The target was a Rap1a immunity protein domain-containing protein from Alcaligenaceae, possibly just one domain of it.

Target sequence: MKLFVPLLSLAALTAQPALAAEPWTGAFWNEQCAPGAGGEASLGCSSFVMGAIDGMRVQSMATKTPLPFCAPGNVSTGRTVELFRQRLASRPQDHGLPAVVILVNALGEAYPCKQ

Starting nanobody binder (both chains numbered sequentially): QVQLVESGGGLVQAGGSLRLSCAASGSTSNIYLMGWYRQAPGKERELVAAILLDIGEAYYADSVKGRFTISRDNAKNTVYLQMNSLKPEDTAVYYCAARELYRGKDYWGQGTQVTVSS

Predicted structure:
Amino acid sequence: MKLFVPLLSLAALTAQPALAAEPWTGAFWNEQCAPGAGGEASLGCSSFVMGAIDGMRVQSMATKTPLPFCAPGNVSTGRTVELFRQRLASRPQDHGLPAVVILVNALGEAYPCKQ
Amino acid sequence: QVQLVESGGGLVQAGGSLRLSCAASGSTSNIYLMGWYRQAPGKERELVAAILLDIGEAYYADSVKGRFTISRDNAKNTVYLQMNSLKPEDTAVYYCAARELYRGKDYWGQGTQVTVSS
Repeated sequence: MKLFVPLLSLAALTAQPALAAEPWTGAFWNEQCAPGAGGEASLGCSSFVMGAIDGMRVQSMATKTPLPFCAPGNVSTGRTVELFRQRLASRPQDHGLPAVVILVNALGEAYPCKQ
Repeated sequence: QVQLVESGGGLVQAGGSLRLSCAASGSTSNIYLMGWYRQAPGKERELVAAILLDIGEAYYADSVKGRFTISRDNAKNTVYLQMNSLKPEDTAVYYCAARELYRGKDYWGQGTQVTVSS
């Protein structure tokens, strides 16, 4: 006597979510930098922006080359995060670019270096 | 200060190929990123492909990955978009764009029409 055990569909157990945007992209950081319940950018968003800017500062210092933006010394971290969020939100066409490129463009537009 | 001139657009059958060119002229020394955007009638402009001129690293929209290739010739200040396996949904005006370091300024070409017929 052969017993047939009904085969459970593995499709429901192995269903994969839609792939998230890659973490280096503007699309990823547009989502990560969207305001949370308190209206502020996430710690991840702020840490990304601060880390990118500090990396640029260290490289500028080490090579004696100018930063790609010329912010006054009193510009806050919160202001730079806001500029990044605004650029991401206002330019969805750029979301396939590296997030650091979008950040550099936002800061260079807001704080242009004289030529 | 920077002028961008596109060429290579036209009419092609689905499954066909086209090669776009964009030559940059003027004060190009601070241009670090060039690329292609497209705009179909009634739709918003979207990124197609971009390339960092100094290292040659390329980025693509998901809809064109595996079909389109961006490349550069820095000696000619020119970027190219090789478009293979073209589909009717690729029909749009294609704009060359360039990004300037230090001032965050964008430069745009006048656009070239690409039409893919079934």

All structures and binding effects described here were predicted by computation, not measured in a laboratory.

In terms of predicted binding, L52F/K105R left the binder on par with the starting design, and neither replacement was kept. In the binder's CDR2, L52 had made no lasting contact, whereas the larger F52 rested against target V101. Position 105 in CDR3 had no stable partner with either side chain. Binder Y32 and L33 meanwhile lost their packing on target V101 and L97, which may have offset the gain.

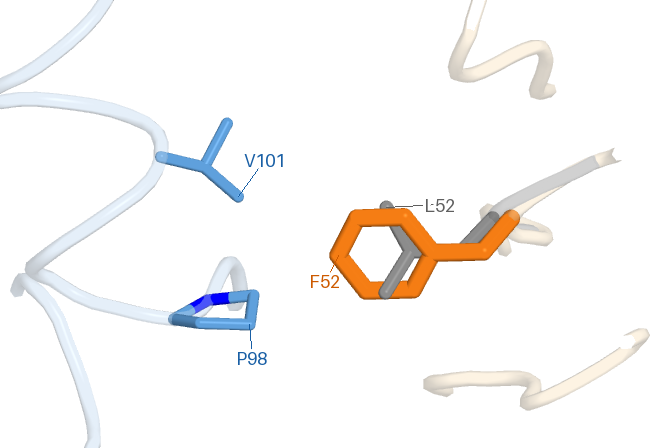
L52F beside target P98 and V101, with the old side chain in gray, the new one in orange and target residues in blue. These views use one predicted model apiece and draw its polar contacts as dashes; the text counts only contacts that most of the models share.

G104Y was predicted to weaken binding greatly. Binder G104, in CDR3, had only grazed target N105, G108 and E109, and with tyrosine there the binder could not be placed reliably. Glycine takes up little room and permits backbone angles that other residues resist, so the loop probably depended on its size, its flexibility or both.

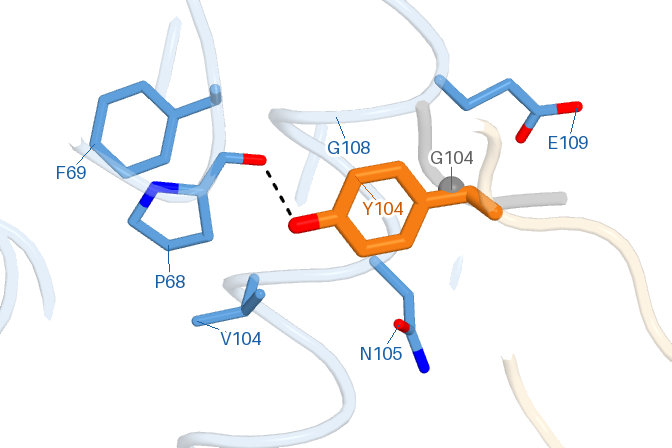
G104Y with target P68, F69, V104, N105, G108 and E109.

Introducing L52F alone left the computed affinity about unchanged, so the starting design remained the best so far. Binder F52 reached target P98 and V101, which leucine had not held. An aromatic ring suits such nonpolar surface, but the added packing brought no clear benefit by itself.

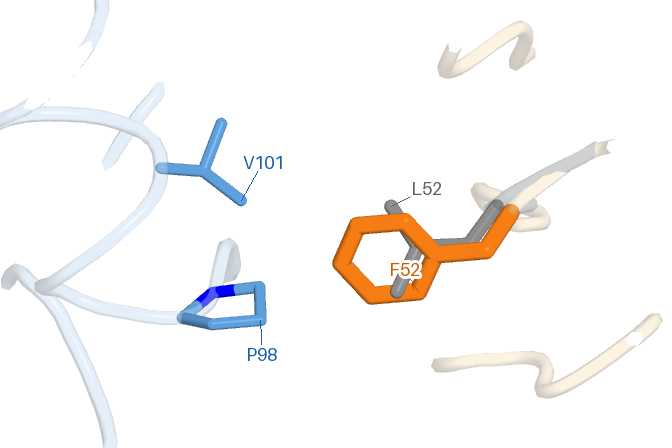
L52F with target P98 and V101.

The Y32D/D106Y variant was a far worse predicted binder than the starting design and had no dependable bound structure. Binder Y32, in CDR1, had lain against target V101 and hydrogen-bonded to N105, while binder D106, in CDR3, had formed a salt bridge with target R91. A short aspartate is a poor stand-in for the ring, and tyrosine cannot supply the negative charge, so either replacement could have been responsible.

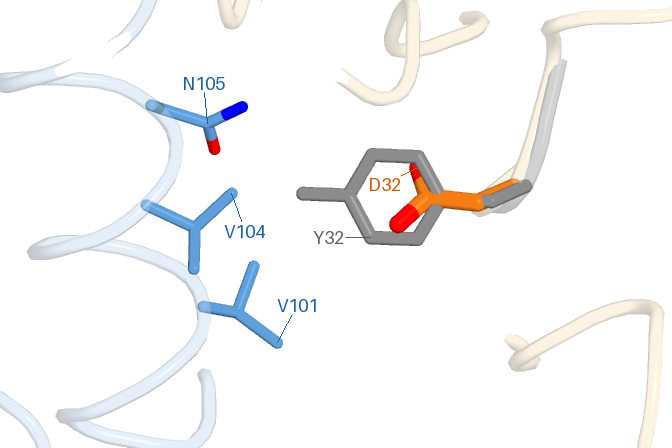
Y32D near target V101, V104 and N105, with the variant laid onto the earlier design's pose.

Bearing L52F/R99K, the binder was modelled as binding more strongly, and it became the best design so far. Binder F52 again covered target P98 and V101. In CDR3, K99 preserved the salt bridge that R99 had made with target D94 and stayed near the like-charged R87 and R91, but it exchanged a hydrogen bond to N105 for packing on L97 and V101. Binder D106 picked up a hydrogen bond to target N105, though it also came near the negative D94. Since L52F alone had been neutral, the slimmer lysine probably made the difference, perhaps with help from F52.

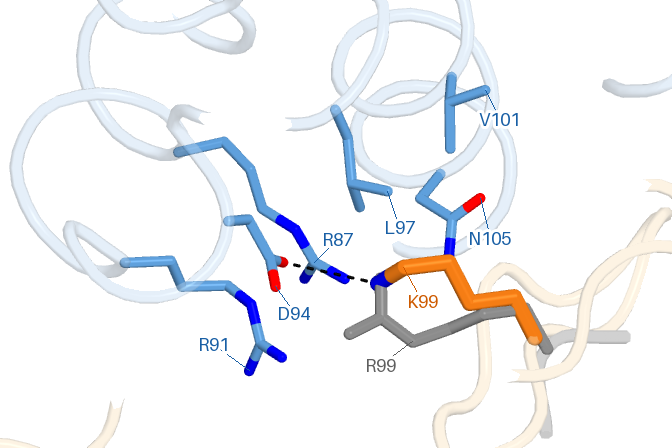
R99K among target R87, R91, D94, L97, V101 and N105.

When M34R/I55T was introduced, predicted binding improved, and both replacements were carried forward. Neither binder position, 34 in CDR1 or 55 in CDR2, held a steady target contact before or after. Elsewhere, the backbone of binder G104 gained a hydrogen bond to target R87, and binder D106 lost its bond to target N105. Any benefit was presumably indirect and could not be assigned to either replacement.

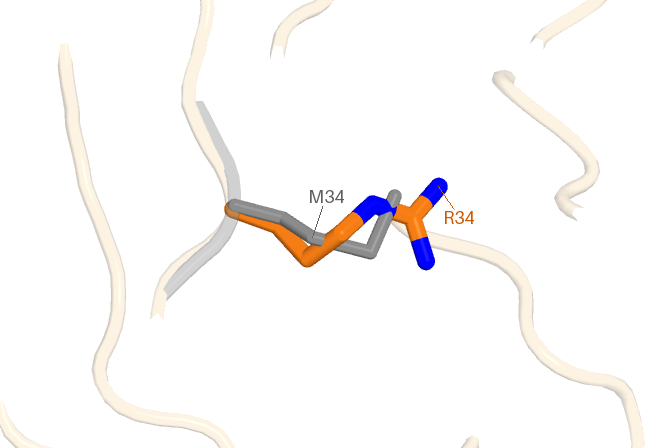
M34R, with no target residue close enough to be drawn.

In terms of predicted binding, F52N/E100D made the binder far inferior to the best design so far. Binder F52 had packed on target P98 and V101, and E100 in CDR3 had only brushed target N105. No reliable complex emerged for the variant. Asparagine is a poor match for that nonpolar patch, but the design had earlier managed without a contact from position 52, so the shorter acid at 100 may also have disturbed the loop.

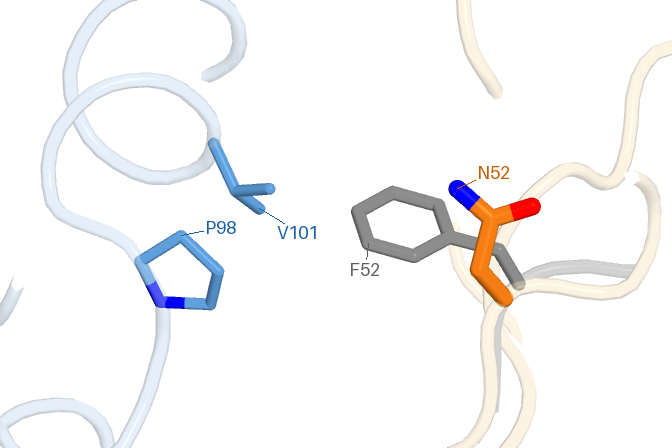
F52N with target P98 and V101.

In the computational screen, Y32W/D106Y weakened binding sharply and left the binder's placement uncertain. Binder D106 by then formed salt bridges with both target R87 and R91, and tyrosine removed the charge they required. Tryptophan kept an aromatic ring at binder position 32 but might not have reproduced tyrosine's fit against target V101 and N105. D106Y was shared with an earlier large loss, which cast suspicion on it without isolating it.

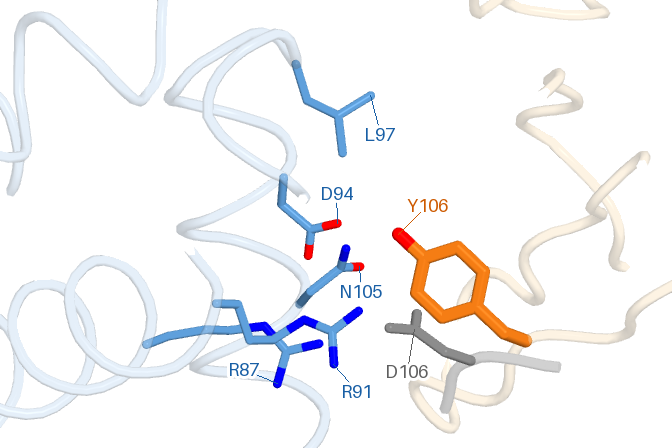
D106Y with target R87, R91, D94, L97 and N105.

Introducing R103L greatly decreased the predicted affinity. Binder R103, in CDR3, had made a backbone-to-backbone hydrogen bond with target E109, whereas L103 only skimmed target G108, E109, P112 and C113. The backbone bonds from binder Y102 to target P68 and from binder G104 to target R87 also disappeared. Binder K99 left target L97 and approached R91, although binder L101 gained packing on target P68. Backbone bonds do not directly involve the replaced side chain, so arginine probably helped to seat the whole loop.

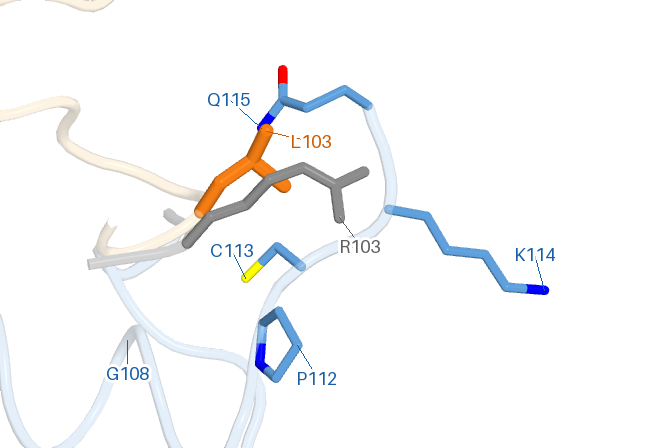
R103L with target G108, P112, C113, K114 and Q115.

The F52L/Y102I variant was computed to be a much worse binder than the best design so far, with no trustworthy bound arrangement. Binder Y102, in CDR3, had nestled against target P66, L67, P68 and C113, its backbone hydrogen-bonded to those of P68 and C113. A branched isoleucine would struggle to cover the same surface. Leucine at binder position 52 had been tolerated at the start, making Y102I the likelier cause, though loss of the F52 packing on target P98 and V101 may have contributed.

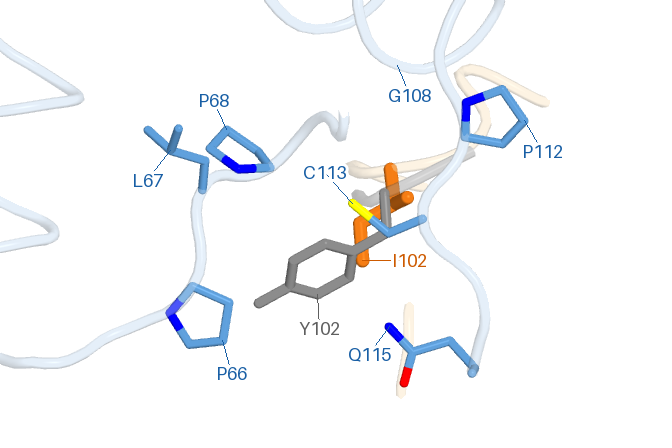
Y102I with target P66, L67, P68, G108, P112, C113 and Q115.

With D54K, the binder was expected to bind more strongly, and this variant became the best design so far. Position 54 in CDR2 had no persistent target contact with either charge. Binder R45, in the framework, gained packing on target Q93 and binder L101 on target P68, while binder F52 lost touch with target P98. The charge reversal may have acted through loop shape or longer-range electrostatics, but the contacts did not settle this.

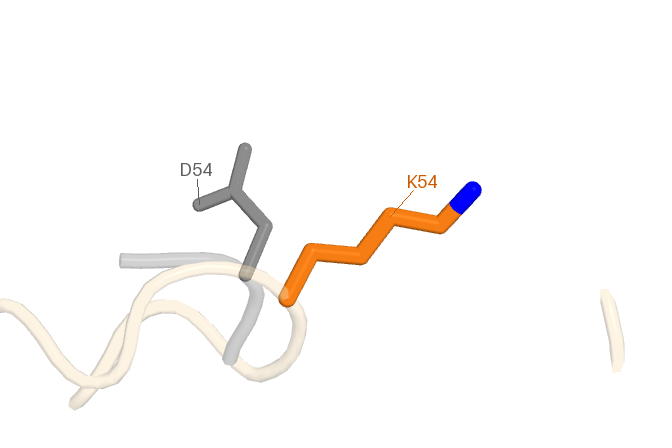
D54K, with no target residue near enough to be shown.

Once Y102F/G104T was introduced, predicted binding fell steeply and no convincing complex remained. Phenylalanine removed only the hydroxyl from the binder ring that had packed on target P66, L67, P68 and C113. Threonine put a branched side chain where the backbone of binder G104 had bonded to target R87. Crowding or strain at 104 would agree with G104Y, but the missing hydroxyl could have mattered too.

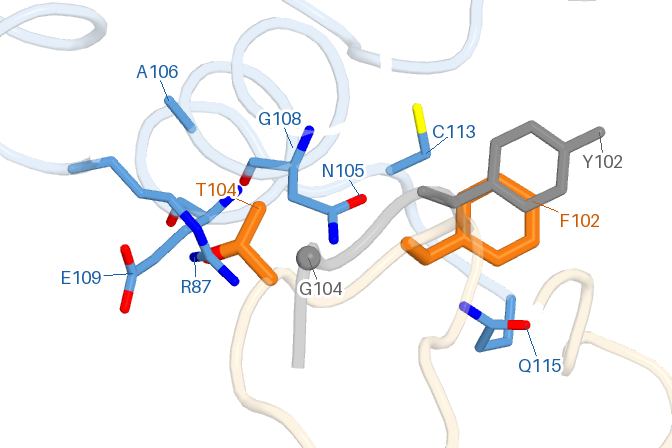
Y102F/G104T laid onto the earlier design's pose, with target R87, N105, G108, E109 and C113 among the residues drawn.

For predicted binding, D106F left the binder far behind the best design so far, and its position on the target became unclear. Phenylalanine could not replace the salt bridges from binder D106 to target R87 and R91. This single replacement suggested that pairing with those arginines outweighed any repulsion from the nearby target D94, and it offered an explanation for both D106Y results.

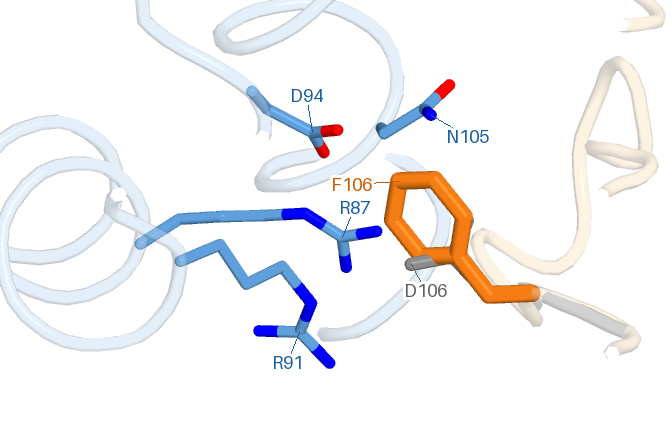
D106F near target R87, R91, D94 and N105, superimposed on the earlier design's pose.

Y59E was predicted to weaken binding. Binder Y59, in CDR2, had packed on target W24 and P98, and E59 still touched both, while binder K99 moved close to the like-charged target R91. The partners at position 59 were unchanged, but a narrow, charged glutamate presumably covered the tryptophan and proline rings less well than tyrosine did.

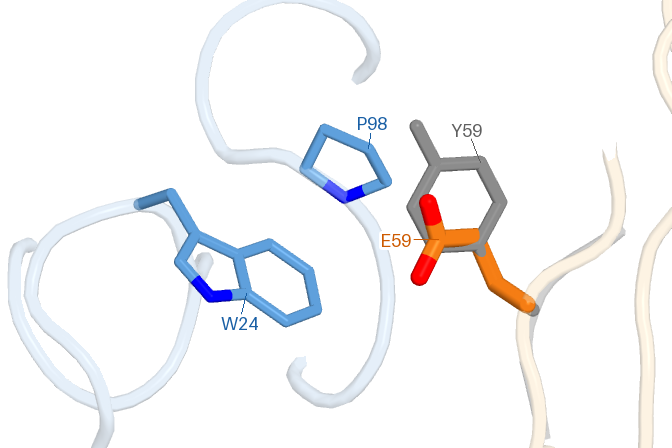
Y59E with target W24 and P98.

Introducing Y32L/Y59W lowered the modelled affinity by a large margin. Binder L32 could not make tyrosine's hydrogen bond to target N105 and found no other stable contact, while W59 stayed on target W24 and P98. Further away, binder Y102 lost its packing on target P66 and C113 and its backbone bond to C113, and binder K99 neared target R91. A new backbone bond from binder E100 to target N105 evidently did not compensate. Either replacement could have shifted the binder enough to loosen CDR3.

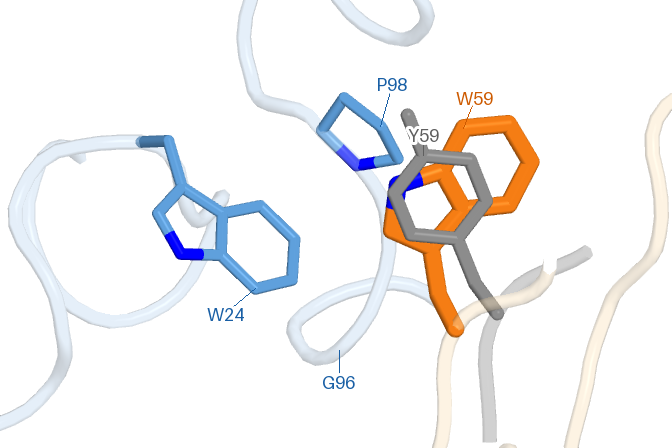
Y59W with target W24, G96 and P98.

The F52T/G104L variant was a far poorer predicted binder than the best design so far and could not be positioned with confidence. Threonine replaced the binder ring that had rested on target V101, and leucine added bulk where the backbone of binder G104 had met target R87. The result fitted a need for glycine at 104, although the share due to F52T was unknown.

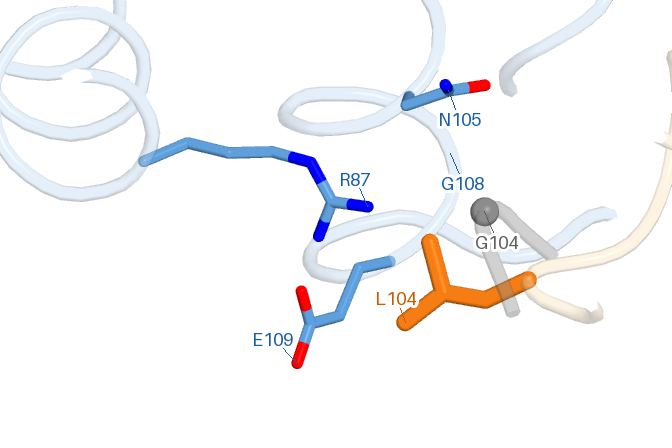
G104L with target R87, N105, G108 and E109.

Carrying Y102W/G104K, the binder was computed to bind much less strongly. Binder W102 packed on target P66, P68, C113 and Q115 and hydrogen-bonded to the backbone of L67 and P68, but tyrosine's backbone pairing with C113 was gone. Binder K104 lay against target E109 and lacked glycine's bond to target R87. Binder D106 lost its salt bridge to that same arginine, binder R45 and L101 came off target Q93 and P68, and binder K99 approached target R91. The larger side chains thus found contacts, apparently at the cost of the surrounding network.

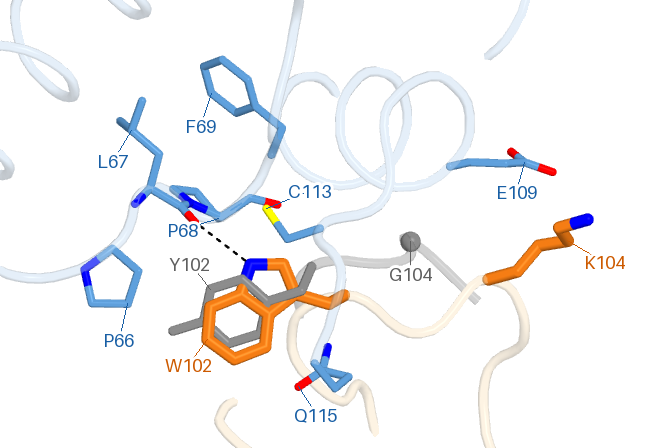
Y102W/G104K with target P66, L67, P68, F69, E109, C113 and Q115.

When K99R/Y102F was introduced, predicted binding weakened greatly. Binder R99 kept the salt bridge to target D94, but lost lysine's packing on L97 and sat near R91 as well as R87. Binder F102 retained tyrosine's packing partners and its backbone bond to target C113, but not the one to P68. The contacts from binder L33 to target L97 and from binder G104 to target R87 also vanished. This agreed with a preference for lysine at 99, though the two replacements could not be separated.

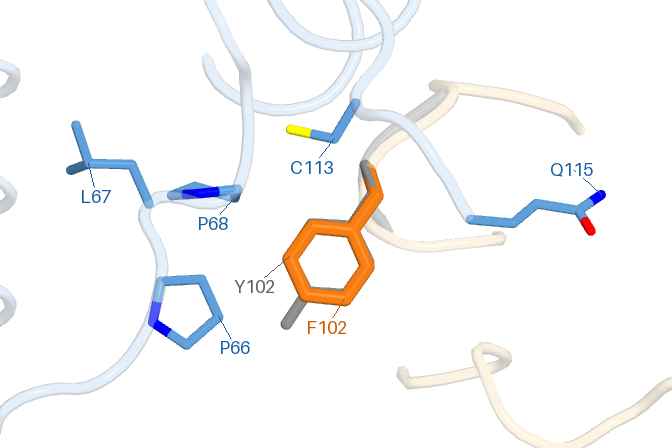
Y102F with target P66, L67, P68, C113 and Q115.

The best design overall carried M34R/L52F/D54K/I55T/R99K. Its predicted binding was far better than that of the starting design, and its interface was modelled with confidence.

Final sequence: QVQLVESGGGLVQAGGSLRLSCAASGSTSNIYLRGWYRQAPGKERELVAAIFLKTGEAYYADSVKGRFTISRDNAKNTVYLQMNSLKPEDTAVYYCAAKELYRGKDYWGQGTQVTVSS

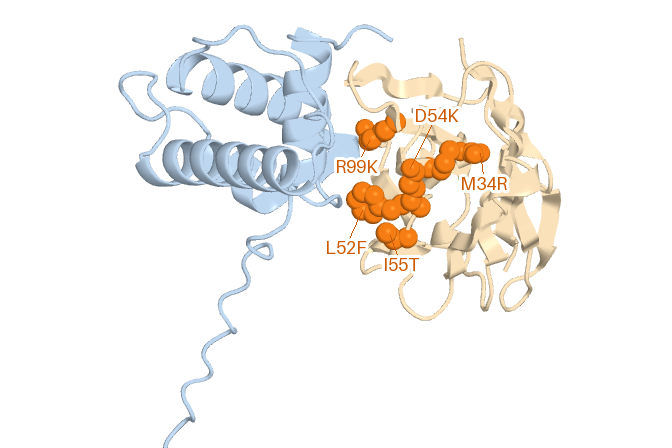
The final complex, with the target in pale blue, the binder in pale orange and the side chains that differ from the start as orange spheres.

The predictions favored a binder whose CDR3 matched the target's charges and lay close to its backbone. That meant aspartate at binder position 106 for target R87 and R91, and probably lysine at 99 for target D94 and L97. Glycine at 104 and arginine at 103 appeared to seat the loop against target R87, E109 and P112. Tyrosine was the safest choice at 102, against target P66, L67, P68 and C113, although it was never replaced alone.

Outside CDR3, the models favored tyrosine at binder position 59 for target W24 and P98 and, less certainly, tyrosine at 32 for target N105 and phenylalanine at 52 for target V101. Binder L33, Y37, R45 and L47 met the target stretch from Q93 to L97, and binder L101 met target P68, but none was varied. Binder R34, K54 and T55 came with predicted gains despite having no steady contacts, so positions beside the interface deserve attention. The changes most clearly disfavored were added bulk at 104, an aromatic ring in place of the acid at 106, leucine at 103 and glutamate at 59.